Lecture notes: a nanobody against a DUF3227 domain protein

The binder covers a largely greasy face of its target, formed mostly by helices, with charged residues around its edge. The target is a DUF3227 domain-containing protein from Candidatus Bathyarchaeota archaeon, and the binder is a nanobody, a single antibody domain that reaches its target mainly through three loops, CDR1 to CDR3. Every structure and every effect on binding described here is computed; none has been tested in the laboratory.

Target sequence: MTETEELFNNILIEAIDEGLLILSESGREVVYFHLHNFYGLKKEDIPKNLVTFLNCIRKIFGSGAFVIEKSIIRTLYKKIGLEFSEKEEYDFIKCLDALKEHFRKGL

Starting nanobody sequence: QVQLVESGGGLVQPGGRLRLSCAASGFTVSNGLTQWYRQSPGTERELVAAIAGSKGTTDYGDSVKGRFTISRDNAKTTVYLEMNSLKPEDTATYYCSAFARRGPYWGRGTQVTVSS

In silico complex, binder last:
Amino acid sequence: MTETEELFNNILIEAIDEGLLILSESGREVVYFHLHNFYGLKKEDIPKNLVTFLNCIRKIFGSGAFVIEKSIIRTLYKKIGLEFSEKEEYDFIKCLDALKEHFRKGL
Amino acid sequence: QVQLVESGGGLVQPGGRLRLSCAASGFTVSNGLTQWYRQSPGTERELVAAIAGSKGTTDYGDSVKGRFTISRDNAKTTVYLEMNSLKPEDTATYYCSAFARRGPYWGRGTQVTVSS
């Protein structure tokens, strides 16, 4: 993993951490508990296992998971200096892949 | 012991209004995620509206955007769904959901019927 990839992944972990606060601090900890105990995934490993992370939150929240996904994306946009549009529809994986590529090129 | 009780459903004509209430006990609504879902027979539950976090950020399903408004009253531990310009397609059982200590909790639902 390159230094650029490692930096982006750290920013993404921060965005996940902050984005989950829409659940409150205790709600965030429940998500991390589920992720670790039912999916074997630690917080620091989420960037390399995004599909697993997404499956976990979609199992917990059902169709309402998009609210959490959007919160994470919004936070990530802010952290990398891009404007987020509340009116756009975001695909979580596609969006994060595009942001990673943008971050790599913009360095 | 999280309990959610929905109320305010009923029969209304197309173009009408209703206000649904979700009274929560054993759960504070001030900084968590509360959602309204709806379900018609033979379909899956679909998200209608959500209110989340200390800022009270809102989100809506596409079919209700611009017509429905979610809000909350933290002092009364109640979340509301203001429904305007109702259509026959809005006919469903409406459920309140809250995420708390052990995962999502659901109310029993309140029926909304939009018919002439």

Numbering runs sequentially along each chain, so it may differ from standard antibody schemes. On the target, Leu21, Ile22, Leu23, Val30, Ile60, Phe61, Phe66 and Val67 supply most of the greasy surface, while Glu25, Lys70, Arg74 and Glu89 bring charge. In the starting model, binder Leu33 (CDR1) rests against Leu23 and Phe61, and binder Phe99 (CDR3) lies against Gly27, Val30, Ile60 and Phe61. In CDR2, binder Asp59 forms a salt bridge with target Lys70. Each trial below modifies the running best, which changes only when a trial is predicted to improve on it.

Trial 1. The replacements are p.Gly53Asn + p.Phe99Tyr, in CDR2 and CDR3. Together they are predicted to be strongly damaging, so the starting design remains the running best. Gly53 shares a backbone-to-backbone hydrogen bond with target Ile22, and Phe99 fills the greasy patch around Phe61. The model finds no reliable placement for the variant. Tyrosine's added hydroxyl may suit that patch poorly, but the pair cannot be separated.

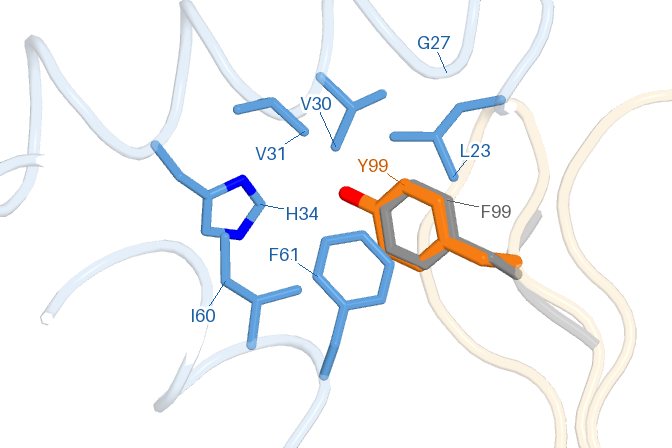
Close-up of p.Phe99Tyr, with the old side chain in gray, the new one in orange and target residues, including Val30, Ile60 and Phe61, in blue. The close-ups each come from a single predicted structure, whose polar contacts are dashed; the description keeps to bonds found in a majority of the models.

Trial 2. The replacements are p.Asn31Ser + p.Pro104Leu, in CDR1 and CDR3. The predicted effect is positive, and both are carried forward. Residue 31 keeps only light contact with the target around Ile22 and Ser24. At 104, proline grazes Ile60, whereas leucine sits firmly against Phe61. The extra greasy contact probably helps, though the trial does not isolate it.

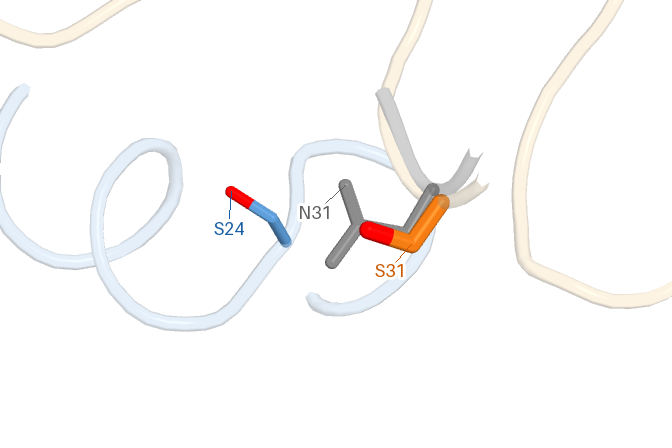
Close-up of p.Asn31Ser near target Ser24.

Trial 3. The replacement is p.Ser54Arg, in CDR2. Alone, it is favored by the calculation and joins the running best. Neither serine nor arginine makes a lasting contact with the target in these models, so the contacts do not explain the gain. What changes is a small neutral side chain for a long, positively charged one.

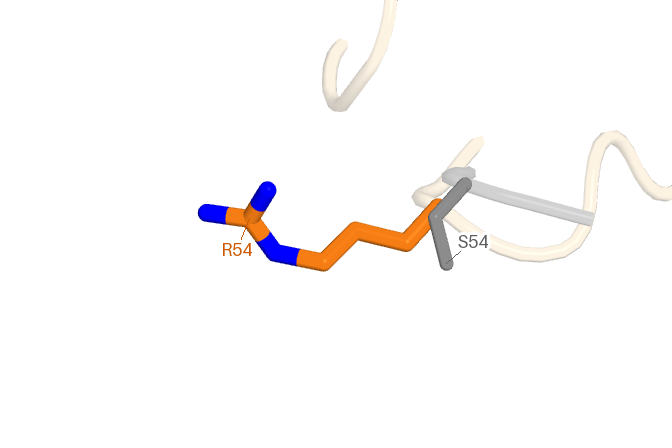
Close-up of p.Ser54Arg, with no target residue near enough to be drawn.

Trial 4. The replacements are p.Gly32Tyr + p.Leu33Gln + p.Ala50Gly + p.Phe99Met, spread over all three CDRs. A large predicted loss follows, and the running best stands. Before the change, Leu33 meets Leu23 and Phe61, Ala50 touches Val67, and Phe99 reaches six target residues. Afterwards no placement can be trusted. Polar glutamine is a plausible misfit in greasy surroundings, but four simultaneous changes hide the cause.

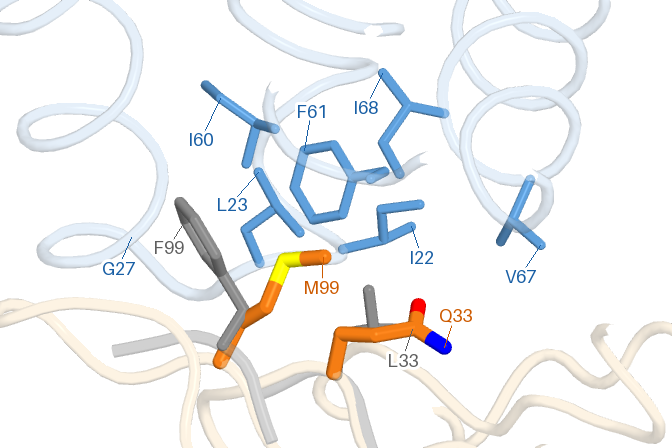
Close-up of p.Phe99Met and p.Leu33Gln, the variant laid onto the earlier design's pose, near target Leu23, Phe61 and Val67.

Trial 5. The replacements are p.Ser31Asp + p.Gly32Ala + p.Ala52Pro + p.Leu104Ile. This set is predicted to diminish binding, by a plain margin, and is dropped. Contacts at 31, 32 and 52 hardly change. Isoleucine at 104 moves from Phe61 to Ile60, and Leu33 also loses its contact with Phe61. Weaker coverage of that aromatic ring is a likely contributor.

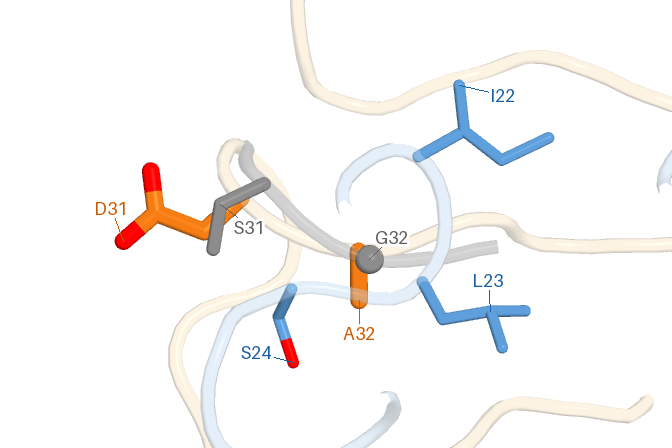
Close-up of p.Ser31Asp and p.Gly32Ala beside target Ile22, Leu23 and Ser24.

Trial 6. The replacements are p.Val29Ile + p.Gly32Val + p.Lys55Gly + p.Leu104Val. The calculation strongly disfavors the combination, and the running best is unchanged. Val29 and Lys55 have no steady contact to lose, Gly32 skims Ile22 to Ser24, and Leu104 covers Phe61. Valine is smaller than leucine and may cover less, but without a dependable pose this stays a guess.

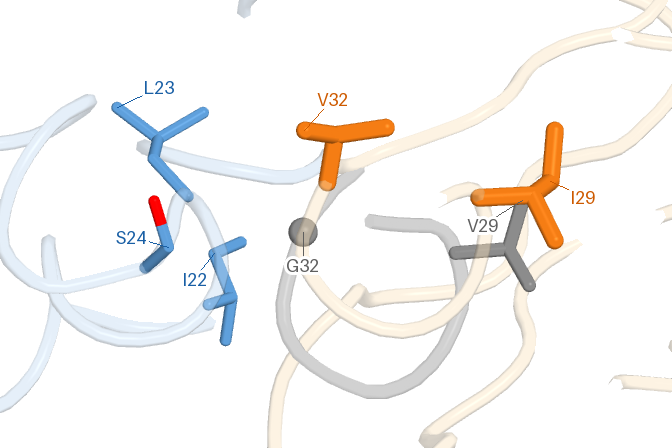
Close-up of p.Gly32Val and p.Val29Ile beside target Ile22, Leu23 and Ser24.

Trial 7. The replacements are p.Ser31Thr + p.Gly32Leu + p.Ala50Thr + p.Arg101Tyr. They are predicted to be badly damaging as a group and are not kept. In the running best, Ala50 lies against Val67, while residues 31, 32 and 101 make only light contacts. The variant's pose is too uncertain to compare. Each new side chain at 31, 32 and 50 is bulkier, so crowding is possible.

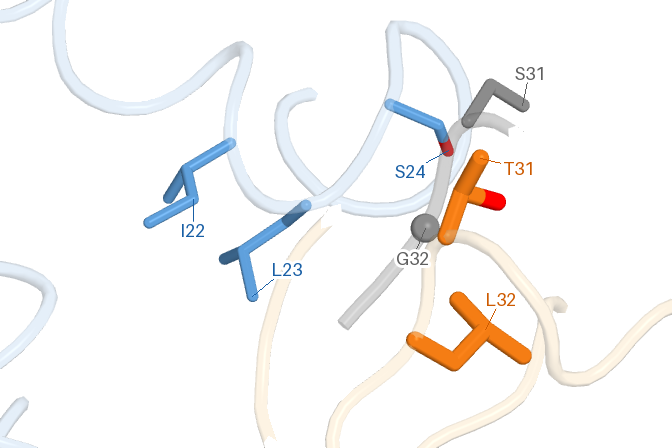
Close-up of p.Ser31Thr and p.Gly32Leu beside target Ile22, Leu23 and Ser24.

Trial 8. The replacement is p.Leu33Phe, in CDR1. On its own it brings a large predicted loss, and Leu33 stays. Leucine here touches Leu23 and Phe61; with phenylalanine, the model no longer settles on a dependable arrangement. Both side chains are greasy, so the larger aromatic ring may simply be too big for the site.

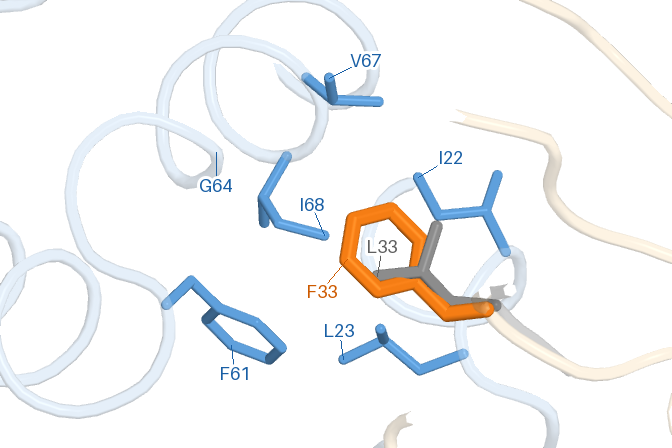
Close-up of p.Leu33Phe near target Ile22, Leu23, Phe61 and Val67.

Trial 9. The replacements are p.Thr28Ser + p.Ser31Asn + p.Arg54Ser + p.Leu104Pro. The predicted effect is strongly negative, so none is adopted. Three of them restore starting residues. Proline at 104 loses leucine's hold on Phe61 and only brushes Ile60, while positions 28 and 54 show no steady contact either way. The result agrees with trials 2 and 3, without dividing the loss among the four.

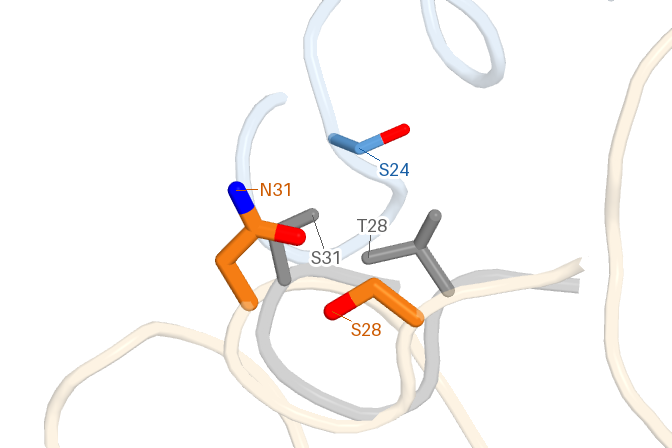
Close-up of p.Ser31Asn and p.Thr28Ser near target Ser24.

Trial 10. The replacement is p.Ala100Gly, in CDR3. This single change is predicted to boost binding and enters the running best. Both residues touch Val30 only lightly, so contacts give no explanation. Glycine is smaller and more flexible, which may let the loop settle better.

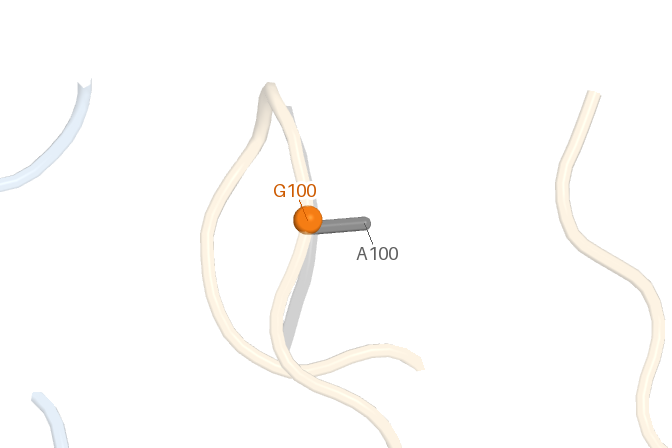
Close-up of p.Ala100Gly, with no target residue near enough to be drawn.

Trial 11. The replacements are p.Phe99Met + p.Leu104Lys, both in CDR3. The pair is predicted to be severely damaging and goes no further. Phe99 spans the greasy patch from Leu23 to Phe61, and Leu104 adds to the cover on Phe61. No reliable pose shows what replaces them. A charged lysine is an unlikely match for that ring, but methionine changed too.

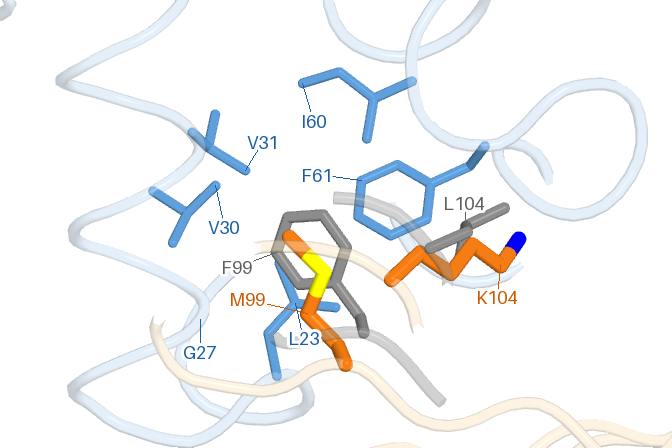
Close-up of p.Phe99Met and p.Leu104Lys near target Val30, Ile60 and Phe61.

Trial 12. The replacement is p.Phe99Met, now alone. It is still predicted to cost a great deal of binding, and Phe99 remains. Methionine keeps Leu23, Gly27, Val30 and Phe61 but loses Val31 and Ile60. The backbone hydrogen bond to Ile22 also passes from Gly53 to Leu33. In this setting, the lost aromatic contact probably matters.

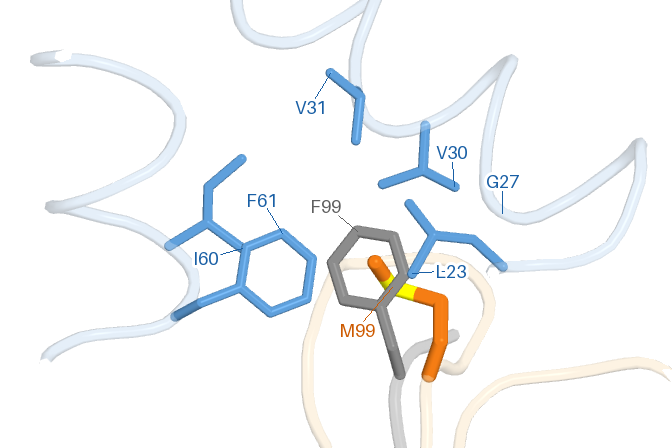
Close-up of p.Phe99Met near target Leu23, Val30, Val31, Ile60 and Phe61.

Trial 13. The replacement is p.Gly103Ser, in CDR3. Made singly, it is heavily disfavored by the calculation, so glycine stays for now. Gly103 has no steady contact with the target, and the serine variant has no dependable pose. The contacts therefore leave the loss unexplained.

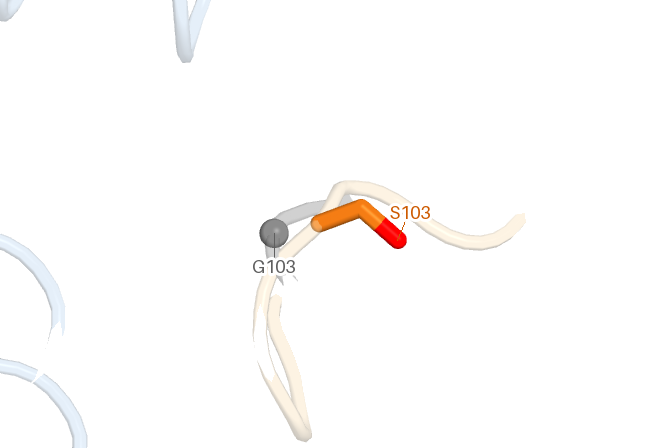
Close-up of p.Gly103Ser, with no target residue near enough to be drawn.

Trial 14. The replacements are p.Leu33Asn + p.Ala52Ser, in CDR1 and CDR2. Binding is predicted to fall sharply, and the running best holds. Leu33 rests on Leu23 and Phe61, and Ala52 on Ile22. Both replacements are more polar and probably suit these greasy neighbors less well, though the uncertain model cannot show which does more harm.

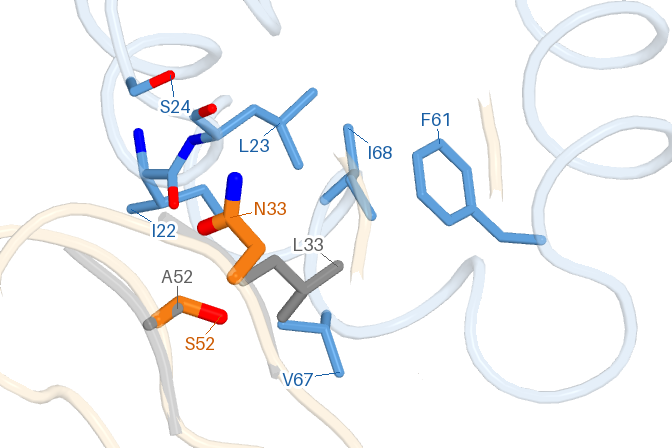
Close-up of p.Leu33Asn and p.Ala52Ser, the variant laid onto the earlier design's pose, near target Ile22, Leu23 and Phe61.

Trial 15. The replacements are p.Ser31Asn + p.Gln35Phe + p.Thr57Asn + p.Phe99Met. The set yields a predicted gain, and all four are carried forward. Met99 now contacts only Val30 and Phe61, but Phe35 lies against Phe61, where glutamine made only passing contact. Leu33 turns to Ile22 and Val67. The new aromatic contact may offset what Phe99 gave up; methionine, damaging alone, is acceptable in this company.

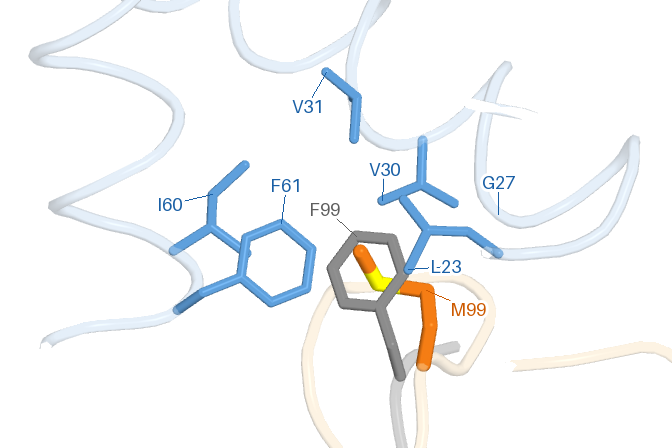
Close-up of p.Phe99Met near target Leu23, Val30, Ile60 and Phe61.

Trial 16. The replacements are p.Leu33Tyr + p.Ala52Lys + p.Asn57Glu + p.Leu104Phe. They are predicted to be highly damaging together, and the running best is retained. Leu33 contacts Ile22, Leu23 and Val67, and Leu104 covers Ile60 and Phe61; the variant gives no trustworthy pose. Glutamate at 57 would also put a negative charge near target Glu86, a possible but unproven factor.

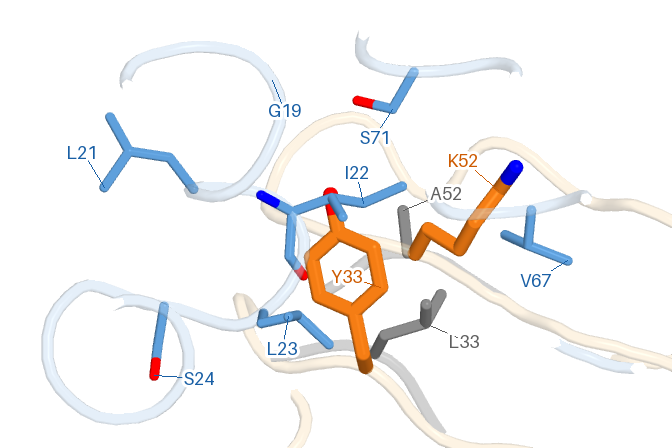
Close-up of p.Leu33Tyr and p.Ala52Lys, the variant laid onto the earlier design's pose, near target Ile22, Leu23 and Val67.

Trial 17. The replacements are p.Lys55Gly + p.Asp59Asn + p.Arg102Val + p.Gly103Ser. As a group they are predicted to be advantageous and become part of the running best. Asn59 gives up the salt bridge with Lys70 but also removes a negative charge near Glu86, and it keeps Phe66 and Val67. The backbone of Val102 gains a hydrogen bond to His34. Either change might help. Ser103, harmful alone earlier, is tolerated here.

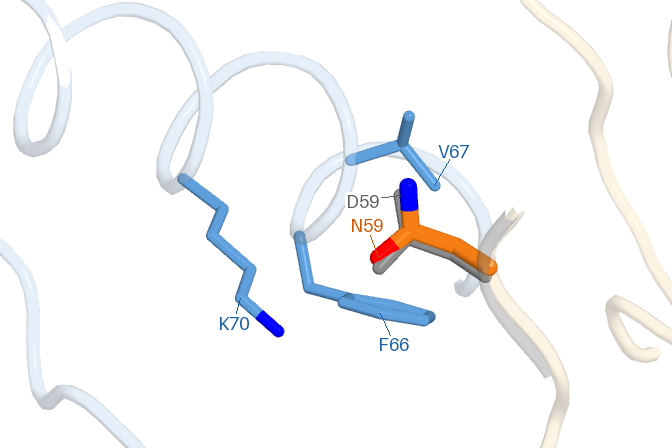
Close-up of p.Asp59Asn near target Phe66, Val67 and Lys70.

Trial 18. The replacement is p.Asn59Leu, in CDR2. It leads to a large predicted loss by itself, so asparagine stays. Leucine keeps Val67 but loses Phe66, and Met99 drops its contact with Gly27. With Lys70 nearby, a polar side chain probably suits this spot better than a purely greasy one.

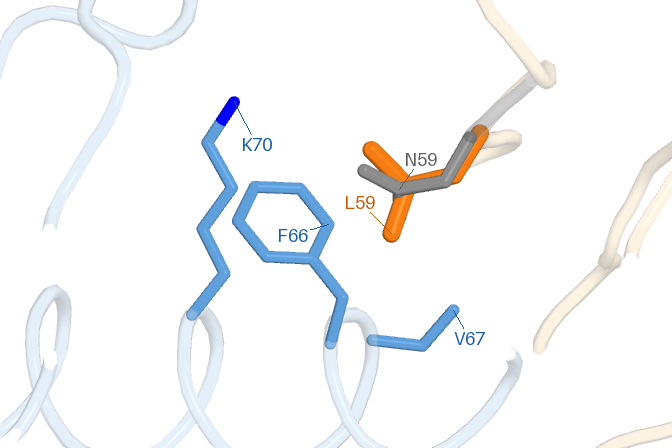
Close-up of p.Asn59Leu near target Phe66, Val67 and Lys70.

Trial 19. The replacements are p.Phe35Leu + p.Ala52Val, in CDR1 and CDR2. The pair is predicted to weaken binding plainly, and neither is kept. Leu35 loses the steady contact Phe35 makes with Phe61, while Val52 gains one with Ile22. Losing the aromatic ring probably outweighs that gain, although the two are not tested apart.

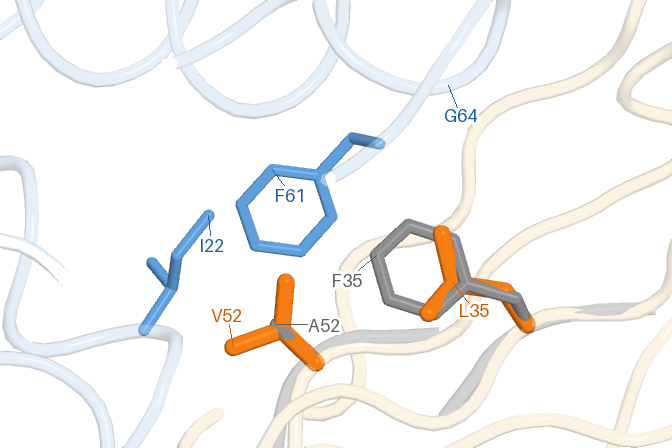
Close-up of p.Phe35Leu and p.Ala52Val near target Ile22, Phe61 and Gly64.

The overall best is therefore the design from trial 17, predicted to bind far better than the start.

Final nanobody sequence: QVQLVESGGGLVQPGGRLRLSCAASGFTVSNGLTFWYRQSPGTERELVAAIAGRGGNTNYGDSVKGRFTISRDNAKTTVYLEMNSLKPEDTATYYCSAMGRVSLYWGRGTQVTVSS

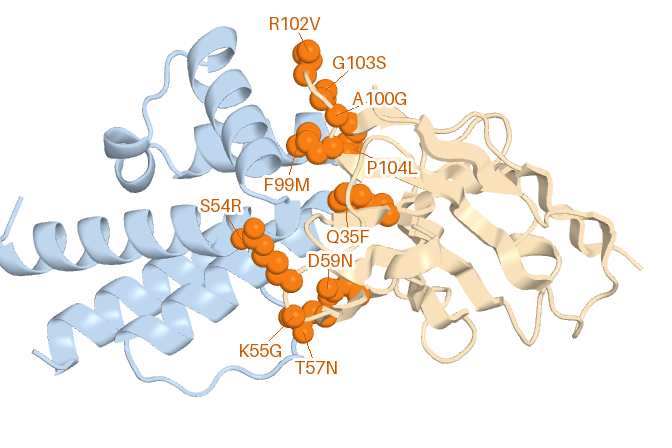
The whole final complex, with the target in pale blue, the binder in pale orange and the side chains that differ from the start as orange spheres.

What this target wants from a binder

The predictions favor a greasy center with a polar, suitably charged edge. Leu33 is the clearest anchor: phenylalanine fails there alone, and glutamine, asparagine and tyrosine fail in combinations. Around target Phe61, the calculations favor phenylalanine at 35 and leucine at 104. Proline, isoleucine, valine, lysine and phenylalanine at 104 all appear in losing sets, though never alone.

Position 99 depends on its surroundings. Phenylalanine is preferred to methionine in the earlier background, yet methionine belongs to the best design once Phe35 and its companions are present. Serine at 103 likewise fails alone but is accepted in a later group.

At the edge, Asn59 is favored over leucine, while its advantage over aspartate rests on a grouped trial. Arg54 is supported by a trial of its own, and in the final model it forms a salt bridge with target Glu25. Gly100 is also supported singly, for reasons the contacts do not show.

Small residues are the safer choice at 32, 50 and 52: every replacement tried there sits in a losing set, but none was tested alone. The framework residues Tyr37 and Leu47, never varied, also contact the target in the final model and are sensible to keep. Above all, the predictions advise against polar or oversized side chains at 33, and against judging a replacement at 99 or 103 apart from its background.